Designing a minibinder against a TrmB family regulator

The target is a putative sugar-specific transcriptional regulator of the TrmB family, from Thermotogae.

Target sequence: MGNIDVILYGKGGESVNIAEVFRSCPYTVTCSTCGGYVWSHFRLPENHLWWLEAAEKDPAGTVGLESIELLFPEKLTGESEFSRGETSPTLEISPCKSYCPECPLYRTRCEGCPATVHYIKERF

Starting binder: NSYRERVLRSIDRYPHVLRKYGVDVEDARRVARKLPEEFAEVIARLAEEGMLHLFAYFLYNQVKEAKNQ

Co-folded model of the target and the binder:
């Protein structure tokens, strides 16, 4: 029985505080806040859900939020096929289906795709 | 050996952690004595399994909620 993924999505005035607490939690993969919302991805053994379930029952009394929702993704489909530090860029056509030198957004609002030979890298 | 007693022992063991999160130890003890059994179990387990940040923060919110009544 391996680890499972749980997404906590919450709302409340304490969202920044709970995000700081989650940064110290060994089960947190990543978390962030925006405008009174908090989002946290936990990866933990299934038999460690008990504290998240308690938070779901009483968000105010546990994590200091007005509400939370727990989501149990079956598959993490957002993982990139590319690593920015591991491969040389080789594509001529971006995964967005554009040829960067002919794209009207290139060099104005877009620096190109890191997977392509057209990506504009920072000096550092 | 009630869960509330286990929470109280953990409060006395980790006062530094509670203070780091702005929890008054006496307020925490007062709240712990009145915790519903289900939440007392959760809070006790958090401390005993070494998740001290969550232990402190759950108590912080219990104290905060008690003051809002």
């Amino acid at each position: 029985m391996g680890n499972i993924d749980v997404i906590l999505y919450g709302k409340g005035g304490e969202s920044v505080n709970i995000a700081e607490v989650f940064r110290s939690c060994p089960y947190t993969v990543t978390c962030s806040t925006c405008g009174g919302y908090v989002w946290s991805h936990f990866r933990l053994p299934e038999n460690h859900l008990w504290w998240l379930e308690a938070a779901e029952k009483d968000p105010a009394g546990t994590v200091g939020l007005e509400s939370i929702e727990l989501l149990f993704p079956e598959k993490l489909t957002g993982e990139s096929e590319f690593s920015r530090g591991e491969t040389s860029p080789t594509l001529e056509i971006s995964p967005c289906k554009s040829y960067c030198p002919e794209c009207p957004l290139y060099r104005t609002r877009c620096e190109g795709c890191p997977a392509t030979v057209h990506y504009i890298k920072e000096r550092f | 050996n009630s869960y509330r007693e286990r929470v109280l022992r953990s409060i006395d063991r980790y006062p530094h952690v509670l203070r780091k999160y702005g929890v008054d130890v006496e307020d925490a003890r007062r709240v712990a004595r009145k915790l519903p059994e289900e939440f007392a179990e959760v809070i006790a387990r958090l401390a005993e399994e070494g998740m001290l940040h969550l232990f402190a923060y759950f108590l912080y919110n219990q104290v905060k909620e008690a003051k809002n009544q």

All structures and effects described here are predicted by computation, and none has been checked by experiment.

1. The starting binder, which is the first template, receives Phe58Trp and Lys64Arg, and the predicted effect is strongly negative. In the template, Phe58 rests against target Thr62 and Lys64 forms a salt bridge with target Glu14, but the variant has no reliable docking position. Arginine keeps the charge, so the bulkier tryptophan is the likelier cause, although this trial cannot separate them.

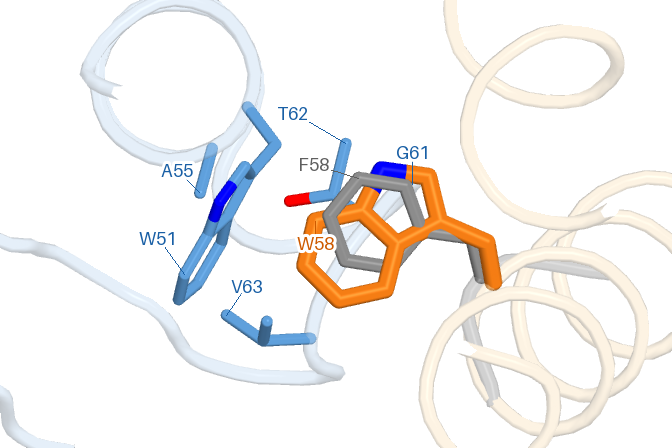
Phe58Trp near target Trp51, Thr62 and Val63, with the old side chain gray, the new one orange and target residues blue. Here and below, any dashes link polar atoms that lie close in one sampled model; the text goes by what most predictions agree on, which may be fewer bonds.

2. Asn61Asp has a large negative predicted effect. Binder Asn61 lies against target Gly61 and Thr62 and hydrogen-bonds to the latter's backbone; with aspartate, no dependable complex emerges. The two side chains are similar in shape, which suggests that a neutral amide suits this stretch of backbone better than a charge.

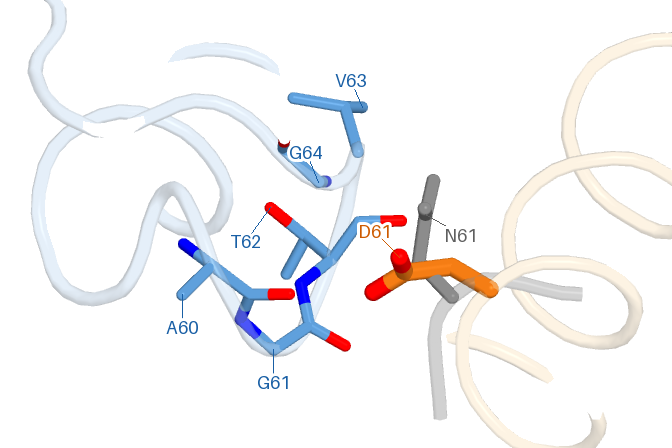
Asn61Asp beside target Gly61, Thr62 and Val63.

3. With Tyr57Ile and Glu65Arg together, the predicted effect is positive. Tyr57 touches target Asn17, Ile18, Val21 and Val63, whereas isoleucine keeps only Val21. Position 65 trades contact with target Ala60 for a salt bridge to target Asp58, and binder Val42 loses contact with target Trp51. Reversing a charge near an acidic residue plausibly helps, but neither replacement can be credited alone. This variant becomes the template.

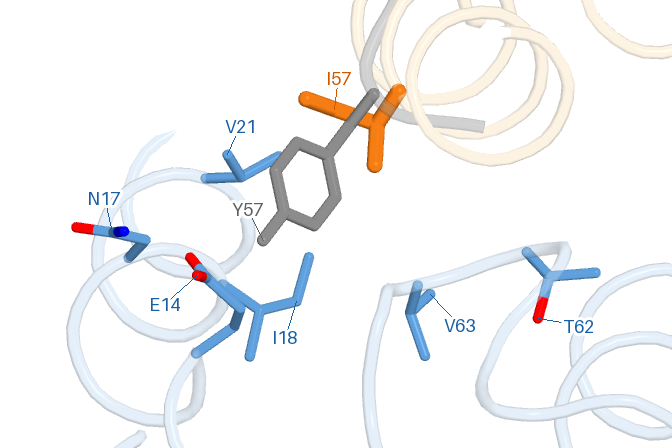
Tyr57Ile among target Asn17, Ile18, Val21 and Val63.

4. For Asn1Pro, the predicted effect is neutral. Neither residue makes lasting contact with the target from the binder's amino terminus, and the template keeps asparagine.

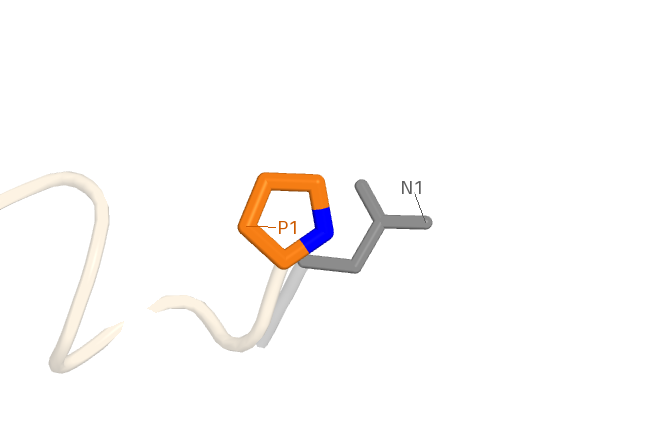
Asn1Pro, with no target residue near enough to be drawn.

5. The predicted effect of Leu54Asn is negative. Leucine, in the binder's last helix, sits against target Trp51, while asparagine only grazes that ring and target Val21 and Cys25. Binder Val42, His53 and Ile57 gain contacts, but Met51 loses target Trp50. A polar amide is probably a poor partner for this hydrophobic patch, and leucine stays.

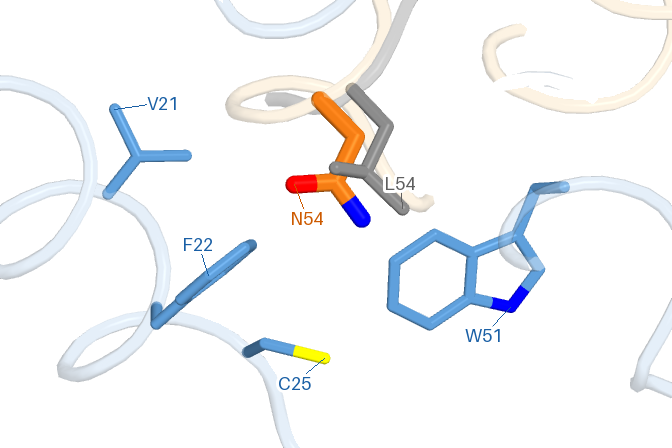
Leu54Asn near target Val21, Cys25 and Trp51.

6. Phe39Met gives a positive predicted effect. In the template, the phenyl ring in the binder's fourth helix meets target Asp58; methionine lies against target Thr62 instead. A flexible nonpolar chain may fit the threonine's methyl group better than a rigid ring fits beside a carboxylate. Met39 joins Ile57 and Arg65 in the new template.

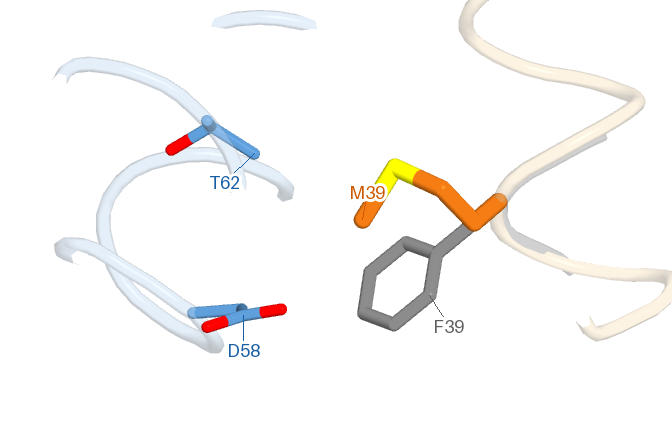
Phe39Met beside target Asp58 and Thr62.

7. Lys64Tyr is predicted to have no clear effect. The salt bridge to target Glu14 disappears and tyrosine finds no stable partner, while binder Asn61 gains contact with target Val63. The bridge therefore seems dispensable, though the template retains lysine.

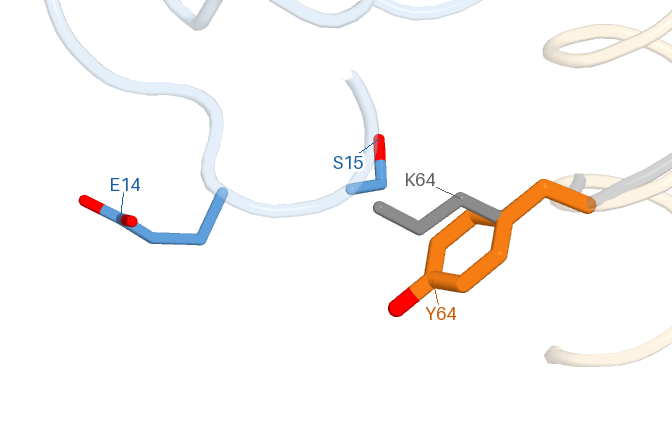
Lys64Tyr near target Glu14 and Ser15.

8. When Glu49Asp is introduced, the predicted effect is negligible. Glutamate only brushes target His48 and Trp50, and the shorter aspartate brushes Trp50 alone. There is apparently little to lose at this edge of the interface, and the template is unchanged.

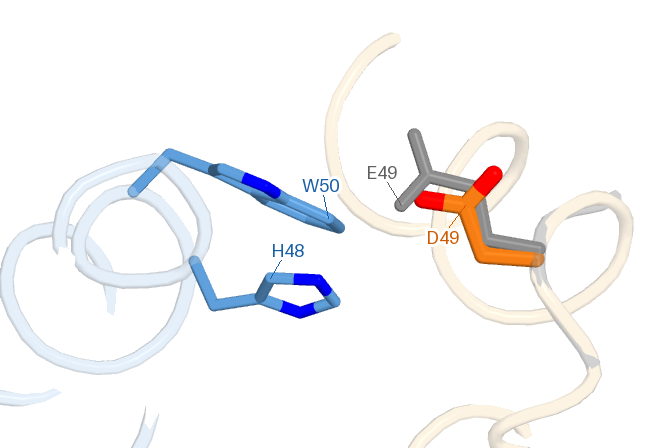
Glu49Asp near target His48 and Trp50.

9. Combining Glu49Asp with Gln62Tyr has a strongly negative predicted effect. Asp49 again just skims target Trp50. Gln62 hydrogen-bonds to the backbone of target Gly61, whereas tyrosine leans on that glycine and bonds to target Asp58; binder Asn61 also gains target Val63. Since Glu49Asp alone is neutral, Gln62Tyr is the likely cause, perhaps through loss of the backbone bond. Neither is kept.

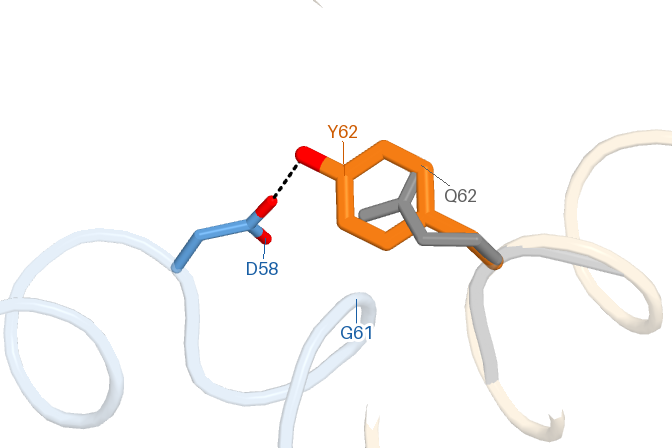
Gln62Tyr beside target Asp58 and Gly61.

10. For Met51Tyr with Arg65Ser, the predicted effect is negative. From a binder loop, Met51 contacts target His48, Trp50 and Trp51; tyrosine instead touches and hydrogen-bonds to target Tyr27 and His48. Serine gives up the salt bridge to target Asp58 and only grazes target Ala60 and Gly61, while binder Asn61 gains target Val63. The lost charge pair may matter, but either replacement could be responsible, and both are dropped.

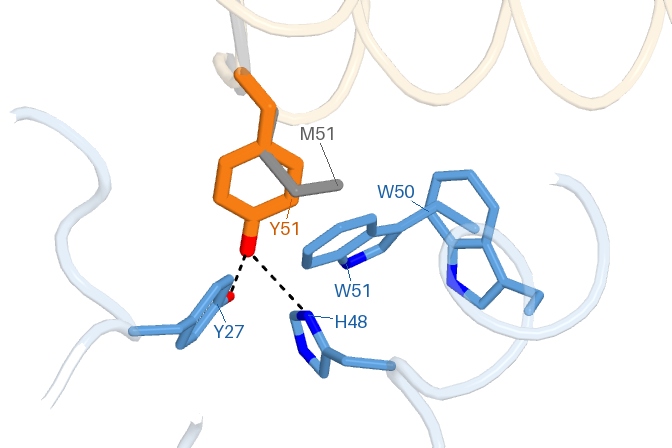
Met51Tyr among target Tyr27, His48, Trp50 and Trp51.

11. Glu49Ser and Phe58Ser together produce a large negative predicted effect. Position 49 remains marginal, just reaching target Trp50. Ser58 substitutes a hydrogen bond to the backbone of target Thr62 for the ring's contact with that residue. Binder Val42 also loses target Trp50, and binder Asn61 no longer sits snugly against Thr62. Removing the ring probably leaves this region poorly filled, although the replacements are not tested separately. The template stands.

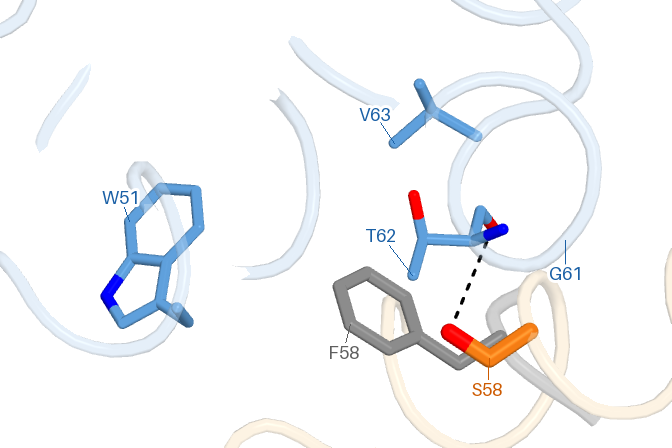
Phe58Ser near target Trp51, Gly61, Thr62 and Val63.

12. Val42Phe is paired with Asn61Asp, and the predicted effect is strongly negative. Val42 normally fits against target Trp50 and Ala54, and Asn61 against target Gly61 and Thr62, but this variant cannot be placed with confidence. Asn61Asp alone does comparable damage in trial 2, so little can be inferred about Phe42. Neither is carried forward.

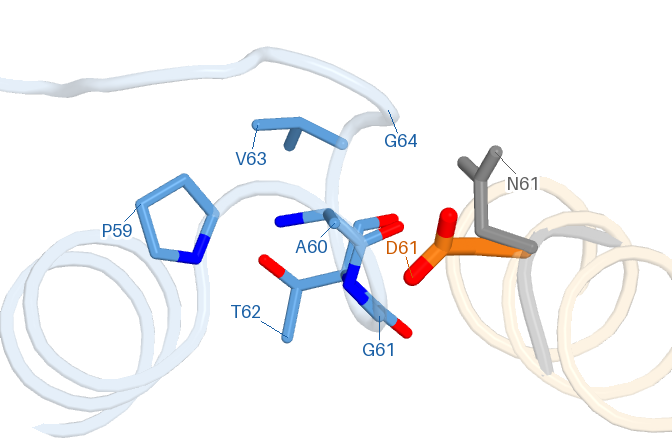
Asn61Asp near target Gly61, Thr62 and Val63, with the variant superimposed on the earlier design's pose.

13. Asn61Lys has a predicted effect that is large and negative. Lysine runs along the target from Gly61 to Gly64 and forms a salt bridge with target Glu14, and binder Phe58 gains target Val63. However, the hydrogen bond to the backbone of target Thr62 is gone. The added contacts apparently cannot replace a well-placed amide, so asparagine remains.

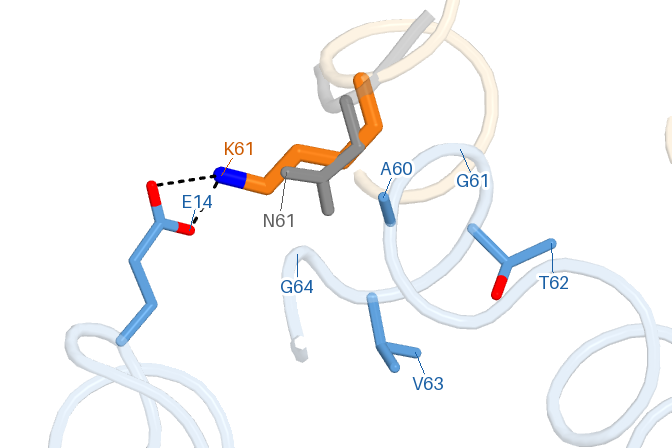
Asn61Lys with target Glu14 and the stretch from Ala60 to Gly64.

14. With Met51Ser and Asn61Leu, the predicted effect is strongly negative, and the template is retained. No credible binding position is found. Serine is much shorter than the methionine that reaches target His48, Trp50 and Trp51, and leucine's side chain cannot hydrogen-bond to target Thr62. The result fits a need for asparagine at binder position 61, but Met51Ser may contribute.

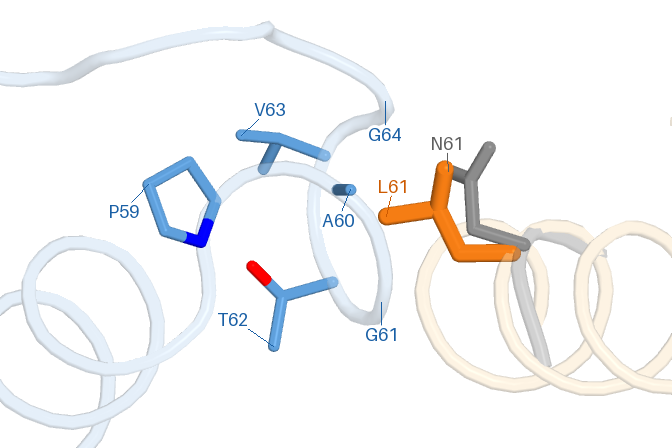
Asn61Leu near target Gly61, Thr62 and Val63, with the variant overlaid on the earlier design's pose.

15. On its own, Lys64Arg is neutral in its predicted effect and is not adopted. Arginine preserves the salt bridge with target Glu14 and also lies against that residue. This points to Phe58Trp as the problem in trial 1, although the template has changed since then.

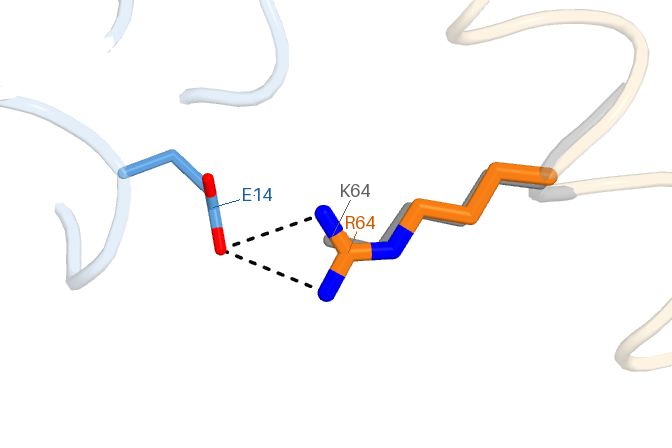
Lys64Arg beside target Glu14.

16. Arg45Gln makes no appreciable difference to the prediction. Both side chains rest against target Trp50, suggesting that this contact does not depend on a positive charge. The template keeps arginine.

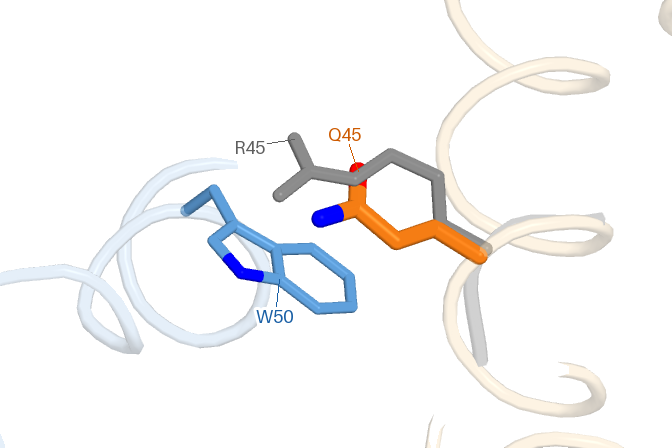
Arg45Gln beside target Trp50.

17. The pair Leu54Ile and Arg65Asn gives a negative predicted effect and is set aside. Isoleucine maintains contact with target Trp51, while Asn65 exchanges the salt bridge to target Asp58 for a hydrogen bond to the backbone of target Ala60. Binder His53 loses target Val21, and binder Asn61 gains target Val63. As in trial 10, the decline accompanies loss of Arg65, but isoleucine's different branching could also matter.

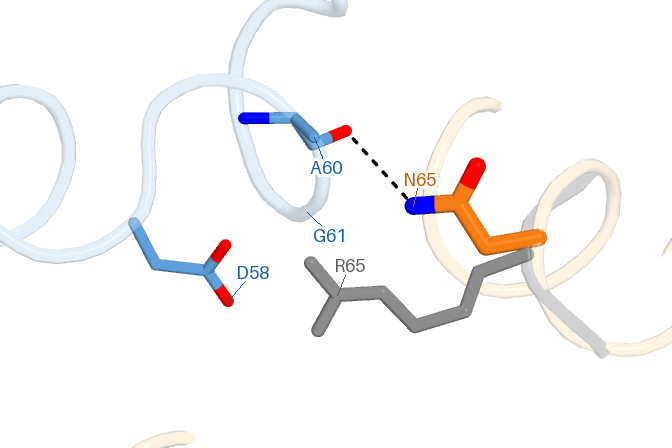
Arg65Asn near target Asp58, Ala60 and Gly61.

18. For Met51Leu, the predicted effect is essentially nil. Leucine contacts target Tyr27 in place of His48, Trp50 and Trp51. Methionine's particular contacts thus seem replaceable, at least by a nonpolar residue of similar size, and the template stays as it is.

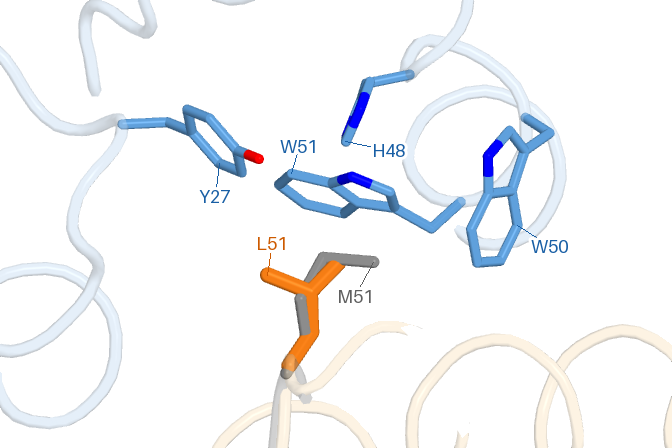
Met51Leu among target Tyr27, His48, Trp50 and Trp51.

19. Ile57Gly has a negative predicted effect. Isoleucine covers target Val21, whereas glycine has no side chain and makes only glancing contact with target Thr62. The cost probably reflects lost hydrophobic contact and perhaps a less stable binder helix, so isoleucine is kept.

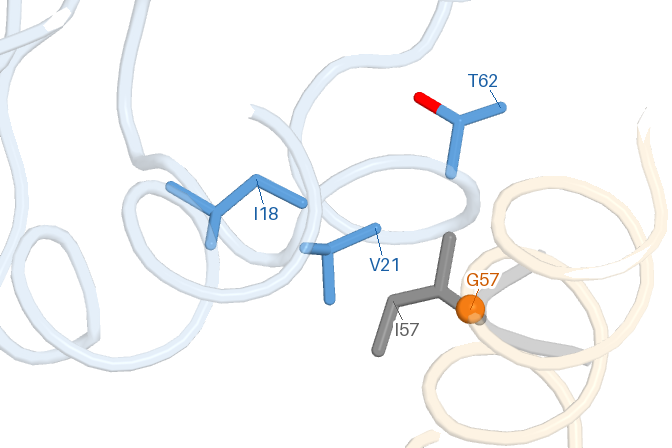
Ile57Gly near target Ile18, Val21 and Thr62.

The best design is the template established in trial 6, carrying Phe39Met, Tyr57Ile and Glu65Arg. Its interface is modelled with confidence, and the predicted effect relative to the starting binder is strongly positive.

Final binder: NSYRERVLRSIDRYPHVLRKYGVDVEDARRVARKLPEEMAEVIARLAEEGMLHLFAIFLYNQVKRAKNQ

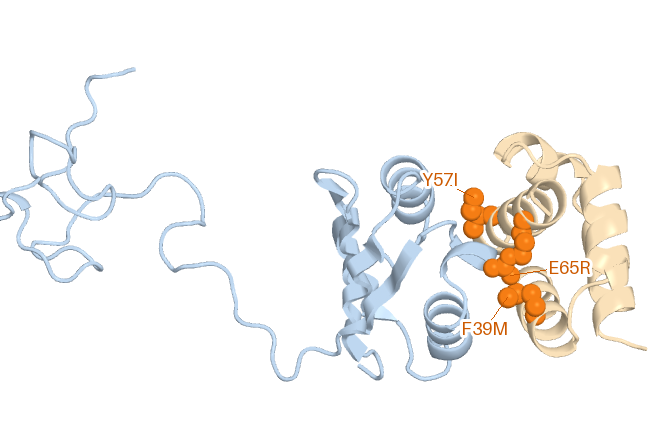
The final complex, with the target pale blue, the binder pale orange and side chains that differ from the start shown as orange spheres.

Against this target, the predictions favor small neutral amides and fitted nonpolar groups around target Gly61 and Thr62. Binder Asn61 and Gln62 supply the backbone hydrogen bonds, while Phe58 and Met39 rest against the threonine. Aspartate or lysine at binder position 61 is best avoided. Leucine there, tyrosine at 62, and tryptophan or serine at 58 are also suspect, though each is tried only alongside another replacement.

The predictions also favor hydrophobic cover for target Trp50, Trp51 and Val21. Binder Val42, Leu46, Met51 and Leu54 meet the tryptophans, while Ile57, Tyr21 and His53 meet the valine. Position 51 accepts leucine, but asparagine at 54 and glycine at 57 are unfavorable.

Among the charge pairs, binder Arg65 with target Asp58 appears worth keeping, although it is never tested in isolation, and the pair between binder Glu38 and target Lys57 is never varied. Binder positions 1, 45, 49 and 64 tolerate the single replacements tried. Throughout, new contacts are a poor guide to predicted improvement when they come at the expense of an existing backbone hydrogen bond.